# Design review: a nanobody against an anti-sigma factor antagonist

The target was an anti-sigma factor antagonist, or possibly one domain of it, a type of bacterial protein that helps regulate transcription.

Target sequence: MDLDLSARDLEGVSVVAVNGEIDVYTAPRLRDRITDLVGSGTYRIVIDLEGVEFLDSTGLGVLVGGLKKVRAHNGSLQLVCTQERLLKIFRITGLAKVFAIHEDVASAVAAA

Starting nanobody: QVQLVESGGGVVQTGDSLMLSCTVSGHISSLDALGWFRQTPRKQREFVAAIDADVDFAIYGNSVKGRFTVSRDNAKNMVYLRMNSLKPEDTAVYFCAVASDFLAFSGRPSEVDYWGQGTQVTVSS

Predicted structure:
């Protein structure tokens, strides 16, 4: 139930680093951060998942919602993840076809 | 305005299958999620299943995972709930719901934008 979010601007892209667990208890904080970014006119977002220890279907739903929010403004939402445990979750749920998942922040920012 | 009308409820036996339908009238945004809750007389509404309006992605409540399947047909403006291996514990009024956020389905029912009237499912032992 521990989640830390930090954001930085890199080449006009907001990079949100997520550390800890994304579940029903913490997912609202991630949703609110993405909503706030979009509400303030930020439509190029990278979610860096390298520090994520746990991700469930609630967390996946937040990521899908965030992607759709930026797409409504012709933006993009890129993911950074190299953890095989999490990549398997994205593959099993079919979301590996929906999200662009990058090995590092630089690649994700370049694609945003 | 969006209106939601459920159908397909009824009385069935333990082990049976049943499919609920929800007719959606009005405009559904590609940003929305659609799904199902259920309620028994002595309990709060329980999340059952939700599906994204655009992306092929669905989530399920723990008590129904593996037995229930949510789906939708965009051409017909329909949302479905196929319920297999029904148990007496599945007896409830089932509500169709639409929200702009999956979190509504994962523990924030106050964030649901539209509710249906409900349809009764009764599973006899």
């Amino acid at each position: 139930m521990d989640l830390d979010l930090s954001a930085r601007d890199l080449e006009g892209v907001s990079v949100v680093a997520v550390n800890g667990e994304i579940d029903v208890y913490t997912a609202p904080r991630l949703r609110d951060r993405i909503t706030d970014l979009v509400g303030s006119g930020t439509y190029r977002i990278v979610i860096d998942l390298e520090g994520v220890e746990f991700l469930d279907s609630t967390g996946l739903g937040v990521l899908v919602g965030g992607l759709k929010k930026v797409r409504a403004h012709n933006g993009s939402l890129q993911l950074v993840c190299t953890q095989e445990r999490l990549l398997k979750i994205f593959r099993i749920t079919g979301l590996a076809k929906v999200f662009a998942i990058h090995e590092d922040v630089a690649s994700a920012v370049a694609a945003a | 305005q969006v209106q939601l009308v459920e159908s397909g409820g009824g009385v069935v036996q333990t082990g049976d299958s049943l499919m609920l339908s929800c007719t959606v009238s009005g405009h559904i945004s590609s940003l929305d999620a659609l799904g199902w809750f259920r309620q028994t007389p002595r309990k709060q509404r329980e999340f059952v299943a939700a599906i994204d309006a655009d992306v092929d992605f669905a989530i399920y409540g723990n008590s129904v995972k593996g037995r229930f399947t949510v789906s939708r047909d965009n051409a017909k403006n329909m949302v479905y709930l196929r319920m297999n291996s029904l148990k007496p514990e599945d007896t409830a009024v089932y509500f169709c719901a639409v929200a702009s956020d999956f979190l509504a389905f994962s523990g924030r029912p106050s964030e649901v934008d539209y509710w249906g009237q409900g349809t009764q499912v009764t599973v006899s032992s």

The site was mostly helical. On the target, it combined a nonpolar patch (Leu60, Gly61, Val62, Val64, Leu95 and Val98) with polar Ser57 and Thr58, a nearby stretch containing Ala27 and Pro28, and two positive charges, Arg31 and Lys68. The starting nanobody met Lys68 with CDR1 and CDR2, covered much of the patch with CDR2, and reached Arg31, Thr58 and Val62 with CDR3.

All structures and outcomes here came from computational prediction, and none was confirmed by experiment. Numbering is sequential along each chain and follows no antibody scheme. Every mutation was in the nanobody, and each mutant was built on and compared with the baseline, the best design up to that point.

## 1. Asp32Gln and Leu103Trp

With Asp32Gln in CDR1 and Leu103Trp in CDR3, computed binding went down sharply. Leu103 had rested against target Ala27, Pro28, Arg31 and Val62. The larger tryptophan left the first two, extended toward target Ile34, Gly65, Gly66 and Lys69, and hydrogen-bonded to the target backbone.

Gln32 added a hydrogen bond to target Lys68, and nanobody Asp54 gained a salt bridge to it, but nanobody Ser30 and Leu31 lost their backbone hydrogen bonds to that lysine. The new contacts apparently did not make up for the old fit, although neither mutation could be blamed separately.

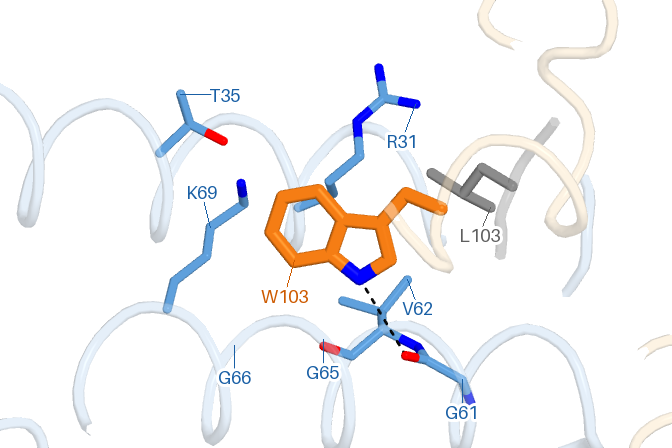
Leu103Trp is shown near target Arg31, Val62, Gly65 and Lys69, with the old side chain gray, the new one orange and target residues blue. Here and below, any dashes link polar atoms that lie close in one sampled model; a bond that most other predictions lack is treated as absent in the text.

## 2. Phe57Tyr

Phe57Tyr in CDR2 left computed binding essentially level, and the baseline stayed. The phenylalanine had lain on target Leu60, Gly61, Val64 and Leu95. Tyrosine kept most of this packing, traded Val64 for Thr93, and hydrogen-bonded to the backbone of target Ser57. Elsewhere, nanobody Asp101 stopped packing against target Arg31. A hydroxyl that becomes buried gives up bonds to water, which may explain why the new bond brought no clear gain.

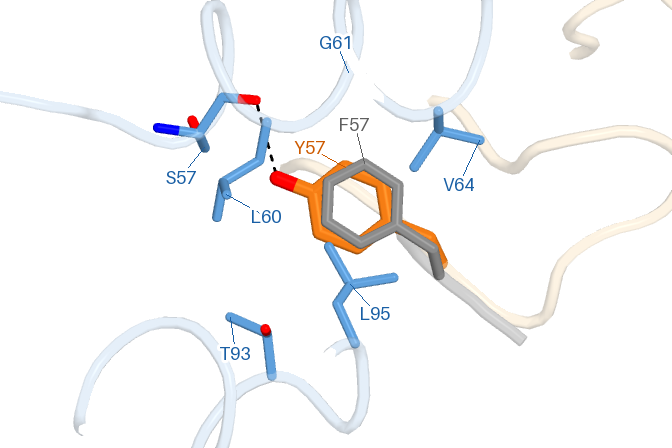
Phe57Tyr is shown with target Ser57, Leu60, Gly61, Val64, Thr93 and Leu95.

## 3. Asp32Glu, Val55Trp and Arg108Ser

Computed binding went down steeply for the mutant carrying Asp32Glu, Val55Trp and Arg108Ser. In CDR2, Val55 had touched target Val64 and Val98, and tryptophan added Leu67, Lys68 and Arg71. However, Glu32 only grazed the target, and the backbone bonds from nanobody residues 30 to 32 to Lys68 all disappeared, with Asp54 forming a salt bridge instead.

In CDR3, Ser108 gave up the arginine's packing on target Pro28. Broader coverage at one position seemed a poor exchange for these losses.

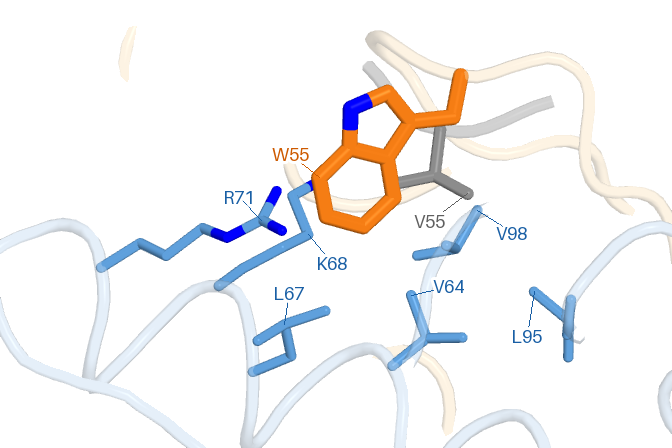
Val55Trp is shown among target Val64, Leu67, Lys68, Arg71 and Val98.

## 4. Leu31Phe, Phe57Tyr and Arg108Glu

Combining Leu31Phe, Phe57Tyr and Arg108Glu sent computed binding down. Phe31 packed on target Lys68 and Ala72 but lacked the leucine's backbone bond to Lys68. Tyr57 again bonded to target Ser57, and since that mutation had been neutral alone, the other two were likelier causes.

Arg108 had sat close to target Arg31, so reversing its charge might have been expected to help. Glu108, however, found no lasting partner, and the packing on target Pro28 was lost.

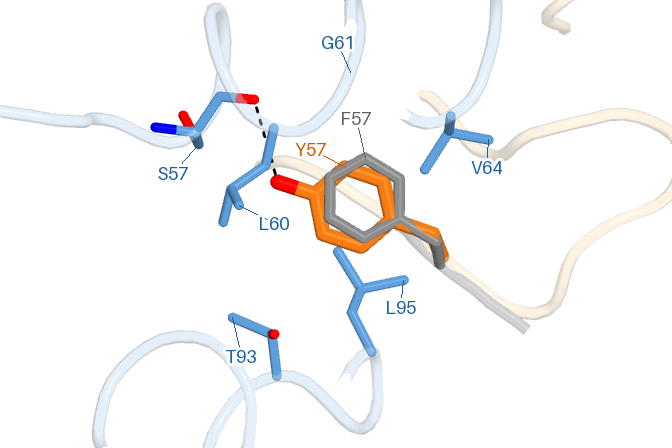
Phe57Tyr is drawn beside target Ser57, Leu60, Val64, Thr93 and Leu95.

## 5. Ser30Arg, Phe102Leu and Ser106Asp

Computed binding went down with Ser30Arg, Phe102Leu and Ser106Asp together. Arg30 made no stable contact, and nanobody Leu31 also let go of target Lys68, which formed a salt bridge with nanobody Asp32.

In CDR3, Phe102 had packed on target Gly61, where the absence of a side chain lets a ring approach the helix closely. Leucine hardly reached it. Asp106 kept the serine's hydrogen bond to target Thr58 but lost the packing. Any of these losses could have contributed.

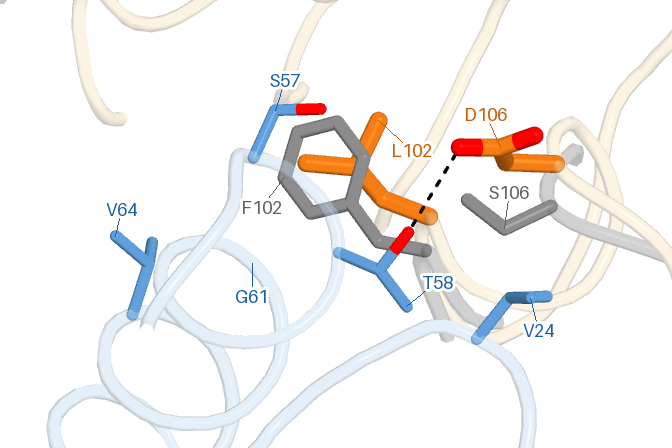
Ser106Asp and Phe102Leu are shown with target Val24, Ser57, Thr58, Gly61 and Val64.

## 6. Leu31Glu, Phe57Leu and Ile59Tyr

The mutant with Leu31Glu, Phe57Leu and Ile59Tyr saw computed binding go down a long way. No reliable complex was predicted, so only the old contacts could guide interpretation. The mutations put a charge where Leu31 had packed on target Lys68, removed the ring from the nonpolar patch, and added bulk where Ile59 in CDR2 had met target Ser57. Their individual effects could not be separated.

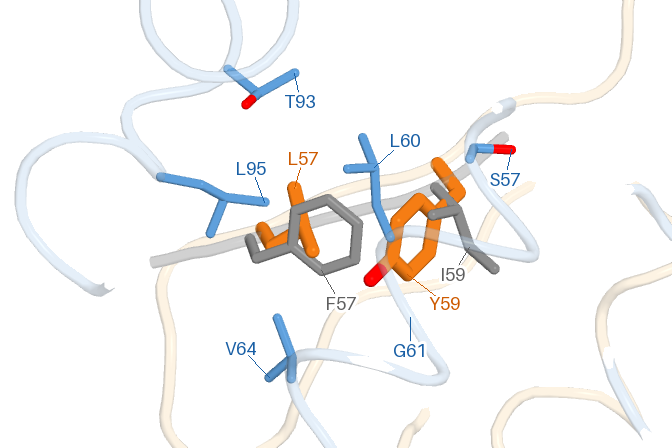
Phe57Leu and Ile59Tyr are shown with target Ser57, Leu60, Gly61, Val64 and Leu95.

## 7. Asp52Tyr, Ala53Val and Phe102Leu

Asp52Tyr, Ala53Val and Phe102Leu drove computed binding far down, and the nanobody could not be placed with confidence. In CDR2, Asp52 had formed a salt bridge with target Lys68, which a neutral tyrosine could not reproduce. Valine added bulk where Ala53 had just brushed the same lysine, and leucine again removed the ring over target Gly61. Losing the charge pair was a plausible cause, but it was not tested alone.

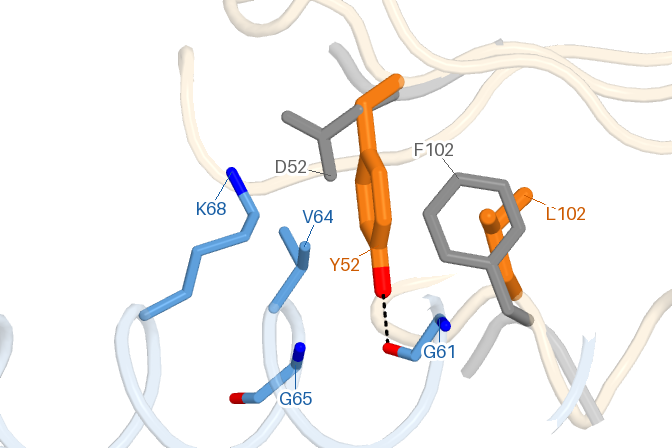
Asp52Tyr and Phe102Leu are shown with target Gly61, Val64, Gly65 and Lys68.

## 8. Phe57Tyr and Gly107Ala

Computed binding went up with Phe57Tyr and Gly107Ala, and this mutant became the baseline. Tyr57 bonded to the backbone of target Ser57 and packed on Leu60, Gly61, Val64, Thr93 and Leu95. In CDR3, Gly107 had made no consistent contact, and alanine only skimmed target Val24.

Because tyrosine alone had changed little, the gain pointed to Ala107 or to the pairing. Alanine restricts the backbone more than glycine and may have steadied the loop, but the contacts offered little explanation.

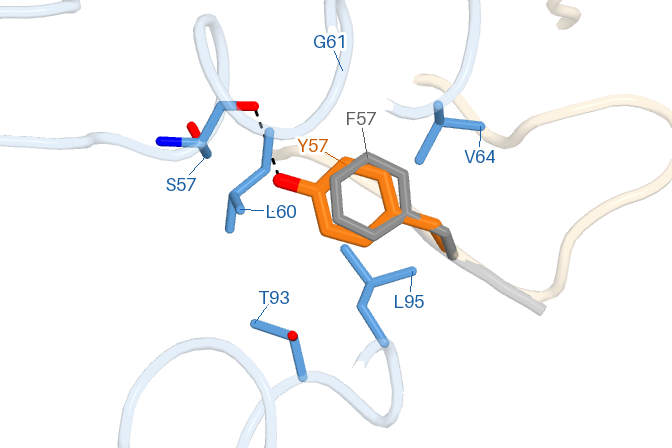
Phe57Tyr is shown amid target Ser57, Leu60, Gly61, Val64, Thr93 and Leu95.

## 9. Ala53Thr

The single mutation Ala53Thr brought computed binding down. Threonine turned a marginal contact with target Lys68 into a hydrogen bond, and nanobody Asp32 gained a salt bridge to the lysine. Meanwhile, nanobody Ser30 and Leu31 lost their backbone bonds to it, and Leu31 lost its packing.

With only one mutation involved, this was the clearest sign that Lys68 was better held in its original arrangement. A larger neighbor may have nudged it away from the CDR1 backbone.

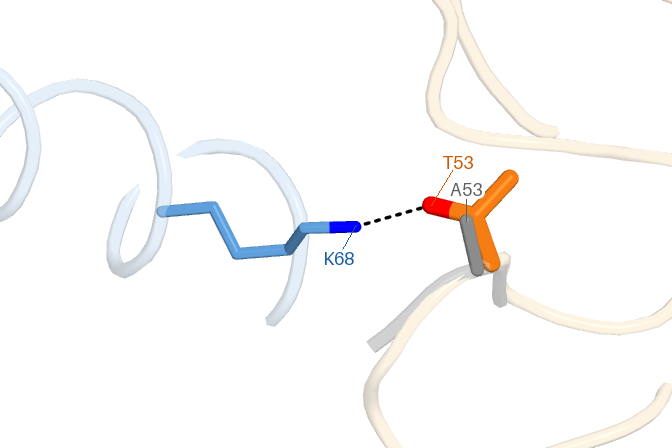
Ala53Thr is shown next to target Lys68.

## 10. Ala104Gly

With Ala104Gly in CDR3, computed binding went up, and the mutation joined Tyr57 and Ala107 in the baseline. Neither alanine nor glycine made a persistent contact with the target, so the contacts did not explain the gain. Glycine allows backbone angles that alanine disfavors and might have helped the adjacent Phe102 and Leu103 settle.

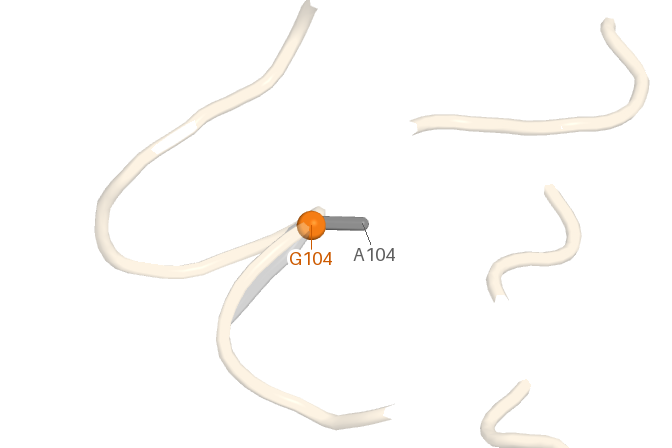
Ala104Gly is shown with no target residue near enough to draw.

## 11. Tyr57Ser, Asp101Ile and Glu111Asp

Computed binding went down heavily after Tyr57Ser, Asp101Ile and Glu111Asp, and the predicted placement was too uncertain to read. Serine was much too small to replace the tyrosine's coverage of target Leu60, Gly61, Thr93 and Leu95. In CDR3, Asp101 and Glu111 had both formed salt bridges with target Arg31, and this mutant removed one acid and shortened the other. Two parts of the interface were probably weakened at once.

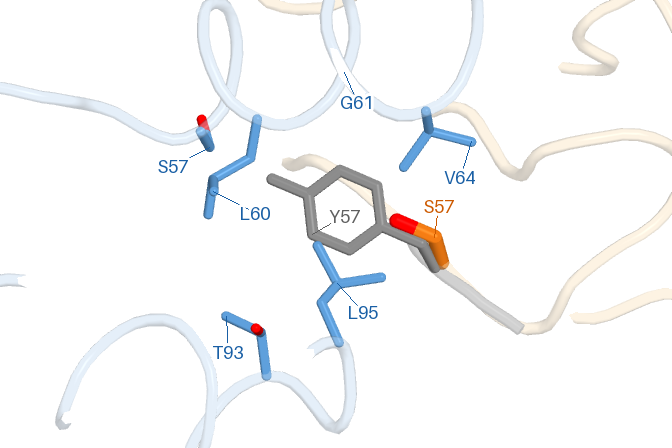
Tyr57Ser is laid onto the earlier design's pose, with target Ser57, Leu60, Gly61, Thr93 and Leu95.

## 12. Leu31Val and Ile59His

Pairing Leu31Val with Ile59His took computed binding sharply down. His59 still packed on target Ser57, but the shorter Val31 lost both the packing and the backbone bond to target Lys68. The bond from nanobody Ser30 went too, while nanobody Asp32 and Asp54 formed salt bridges with the lysine.

As in mutant 9, extra charge pairs did not appear to replace the backbone bonds. The visible damage lay in CDR1, though histidine may also have carried a cost.

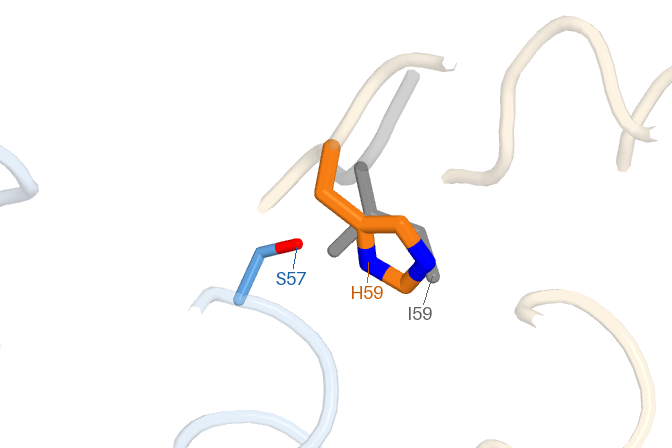
Ile59His is shown beside target Ser57.

## 13. Tyr57Phe, Ile59Ser and Leu103Glu

For Tyr57Phe, Ile59Ser and Leu103Glu, computed binding went far down, with no dependable pose. Phenylalanine had served about as well as tyrosine earlier, making the reversion the least likely cause. Serine shrank the side chain facing target Ser57. Glutamate, although near target Arg31, introduced a charge where leucine had also packed on nonpolar Ala27, Pro28 and Val62, a setting likely to be costly for an acid.

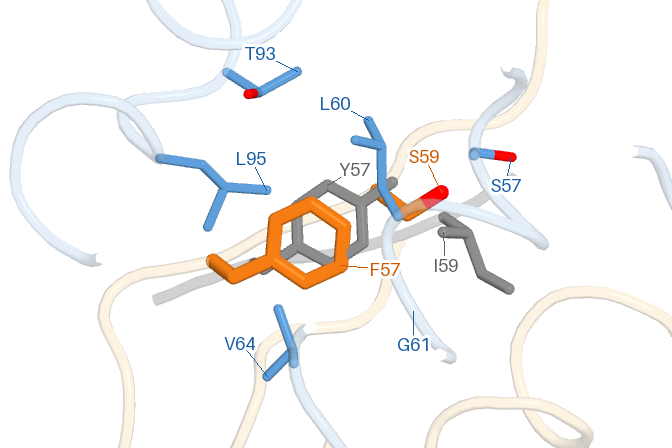
Tyr57Phe and Ile59Ser are shown with target Ser57, Leu60, Gly61, Thr93 and Leu95.

## 14. Ile59Asp

Ile59Asp alone made computed binding go down steeply and left no credible pose. Isoleucine's only clear contact had been with target Ser57, yet the position was sensitive. Aspartate may have been stripped of water without finding a positive partner. The tyrosine, histidine and serine mutants had also fared badly, albeit with other mutations present, consistent with a preference for isoleucine's nonpolar, branched shape.

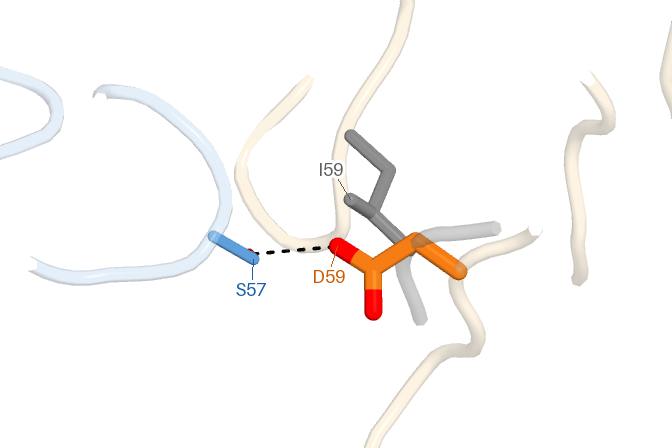
Ile59Asp is drawn next to target Ser57.

## 15. Arg108Thr

Computed binding went down with Arg108Thr. Threonine removed the like-charge pairing with target Arg31, but it also lost contact with target Pro28, as serine and glutamate had. Arginine's long carbon chain could lie against the proline ring, and that packing seemed to be worth more than any relief from repulsion.

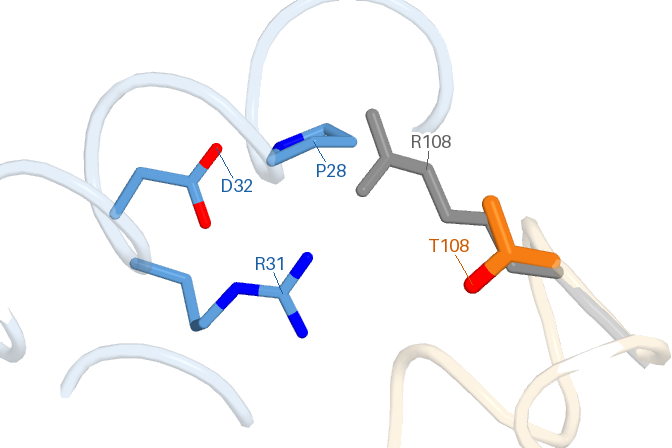
Arg108Thr is shown with target Pro28, Arg31 and Asp32.

## 16. Val55Ile, Ser106Thr and Arg108Lys

Val55Ile, Ser106Thr and Arg108Lys together sent computed binding up, and all three entered the baseline. Each retained its predecessor's partners. Ile55 packed on target Val64, Lys68 and Val98, Thr106 both bonded to and packed on target Thr58, and Lys108 lay on target Pro28, still close to Arg31. The extra carbon at positions 55 and 106 may have tightened the fit, but no single mutation could be credited.

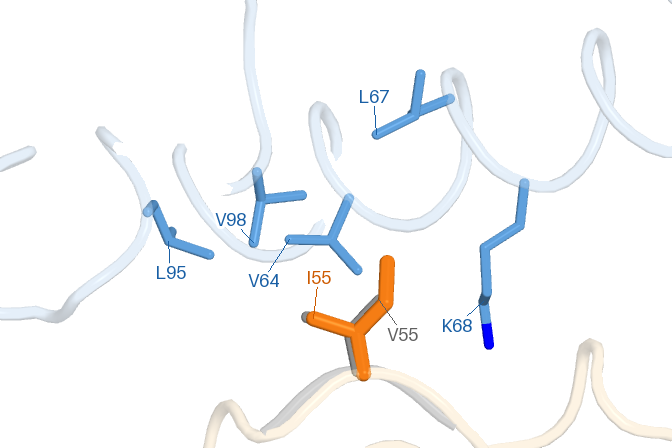
Val55Ile is shown among target Val64, Leu67, Lys68, Leu95 and Val98.

## The resulting design

Mutant 16 was the best overall, carrying Val55Ile, Phe57Tyr, Ala104Gly, Ser106Thr, Gly107Ala and Arg108Lys. Its computed binding was far above that of the starting nanobody, and its interface was predicted with confidence.

Final nanobody: QVQLVESGGGVVQTGDSLMLSCTVSGHISSLDALGWFRQTPRKQREFVAAIDADIDYAIYGNSVKGRFTVSRDNAKNMVYLRMNSLKPEDTAVYFCAVASDFLGFTAKPSEVDYWGQGTQVTVSS

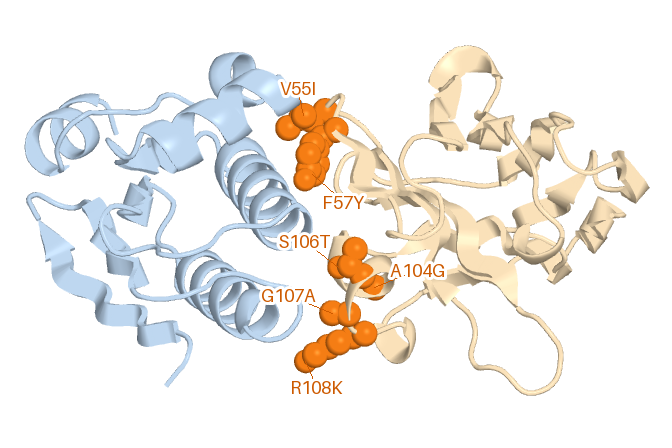
The whole final complex shows the target in pale blue, the nanobody in pale orange and the side chains changed from the start as orange spheres.

## What the predictions favored

At target Lys68, the predictions favored backbone hydrogen bonds from nanobody Ser30 and Leu31, a salt bridge from Asp52, and a small alanine at 53. Every mutant seen to lose either backbone bond had lower computed binding, even when it gained salt bridges.

Across the target's nonpolar patch and neighboring Ser57, they favored an aromatic ring at nanobody position 57 and branched aliphatic side chains at 55 and 59. In CDR3, the best design kept Phe102 over target Gly61, Leu103 between target Pro28 and Val62, and acids at 101 and 111 facing target Arg31. It also had a small hydroxyl side chain at 106 for target Thr58 and a long arginine or lysine at 108 for Pro28, with lysine in the final sequence. Gly104 and Ala107 accompanied gains despite little or no contact.

The predictions argued against aspartate at 59, threonine at 53 and a short side chain at 108, each tested alone. Tryptophan at 55 or 103, glutamate at 103 and loss of the ring at 57 or 102 also looked unfavorable, though only in combination with other mutations. Overall, they favored small adjustments that preserved the existing contacts.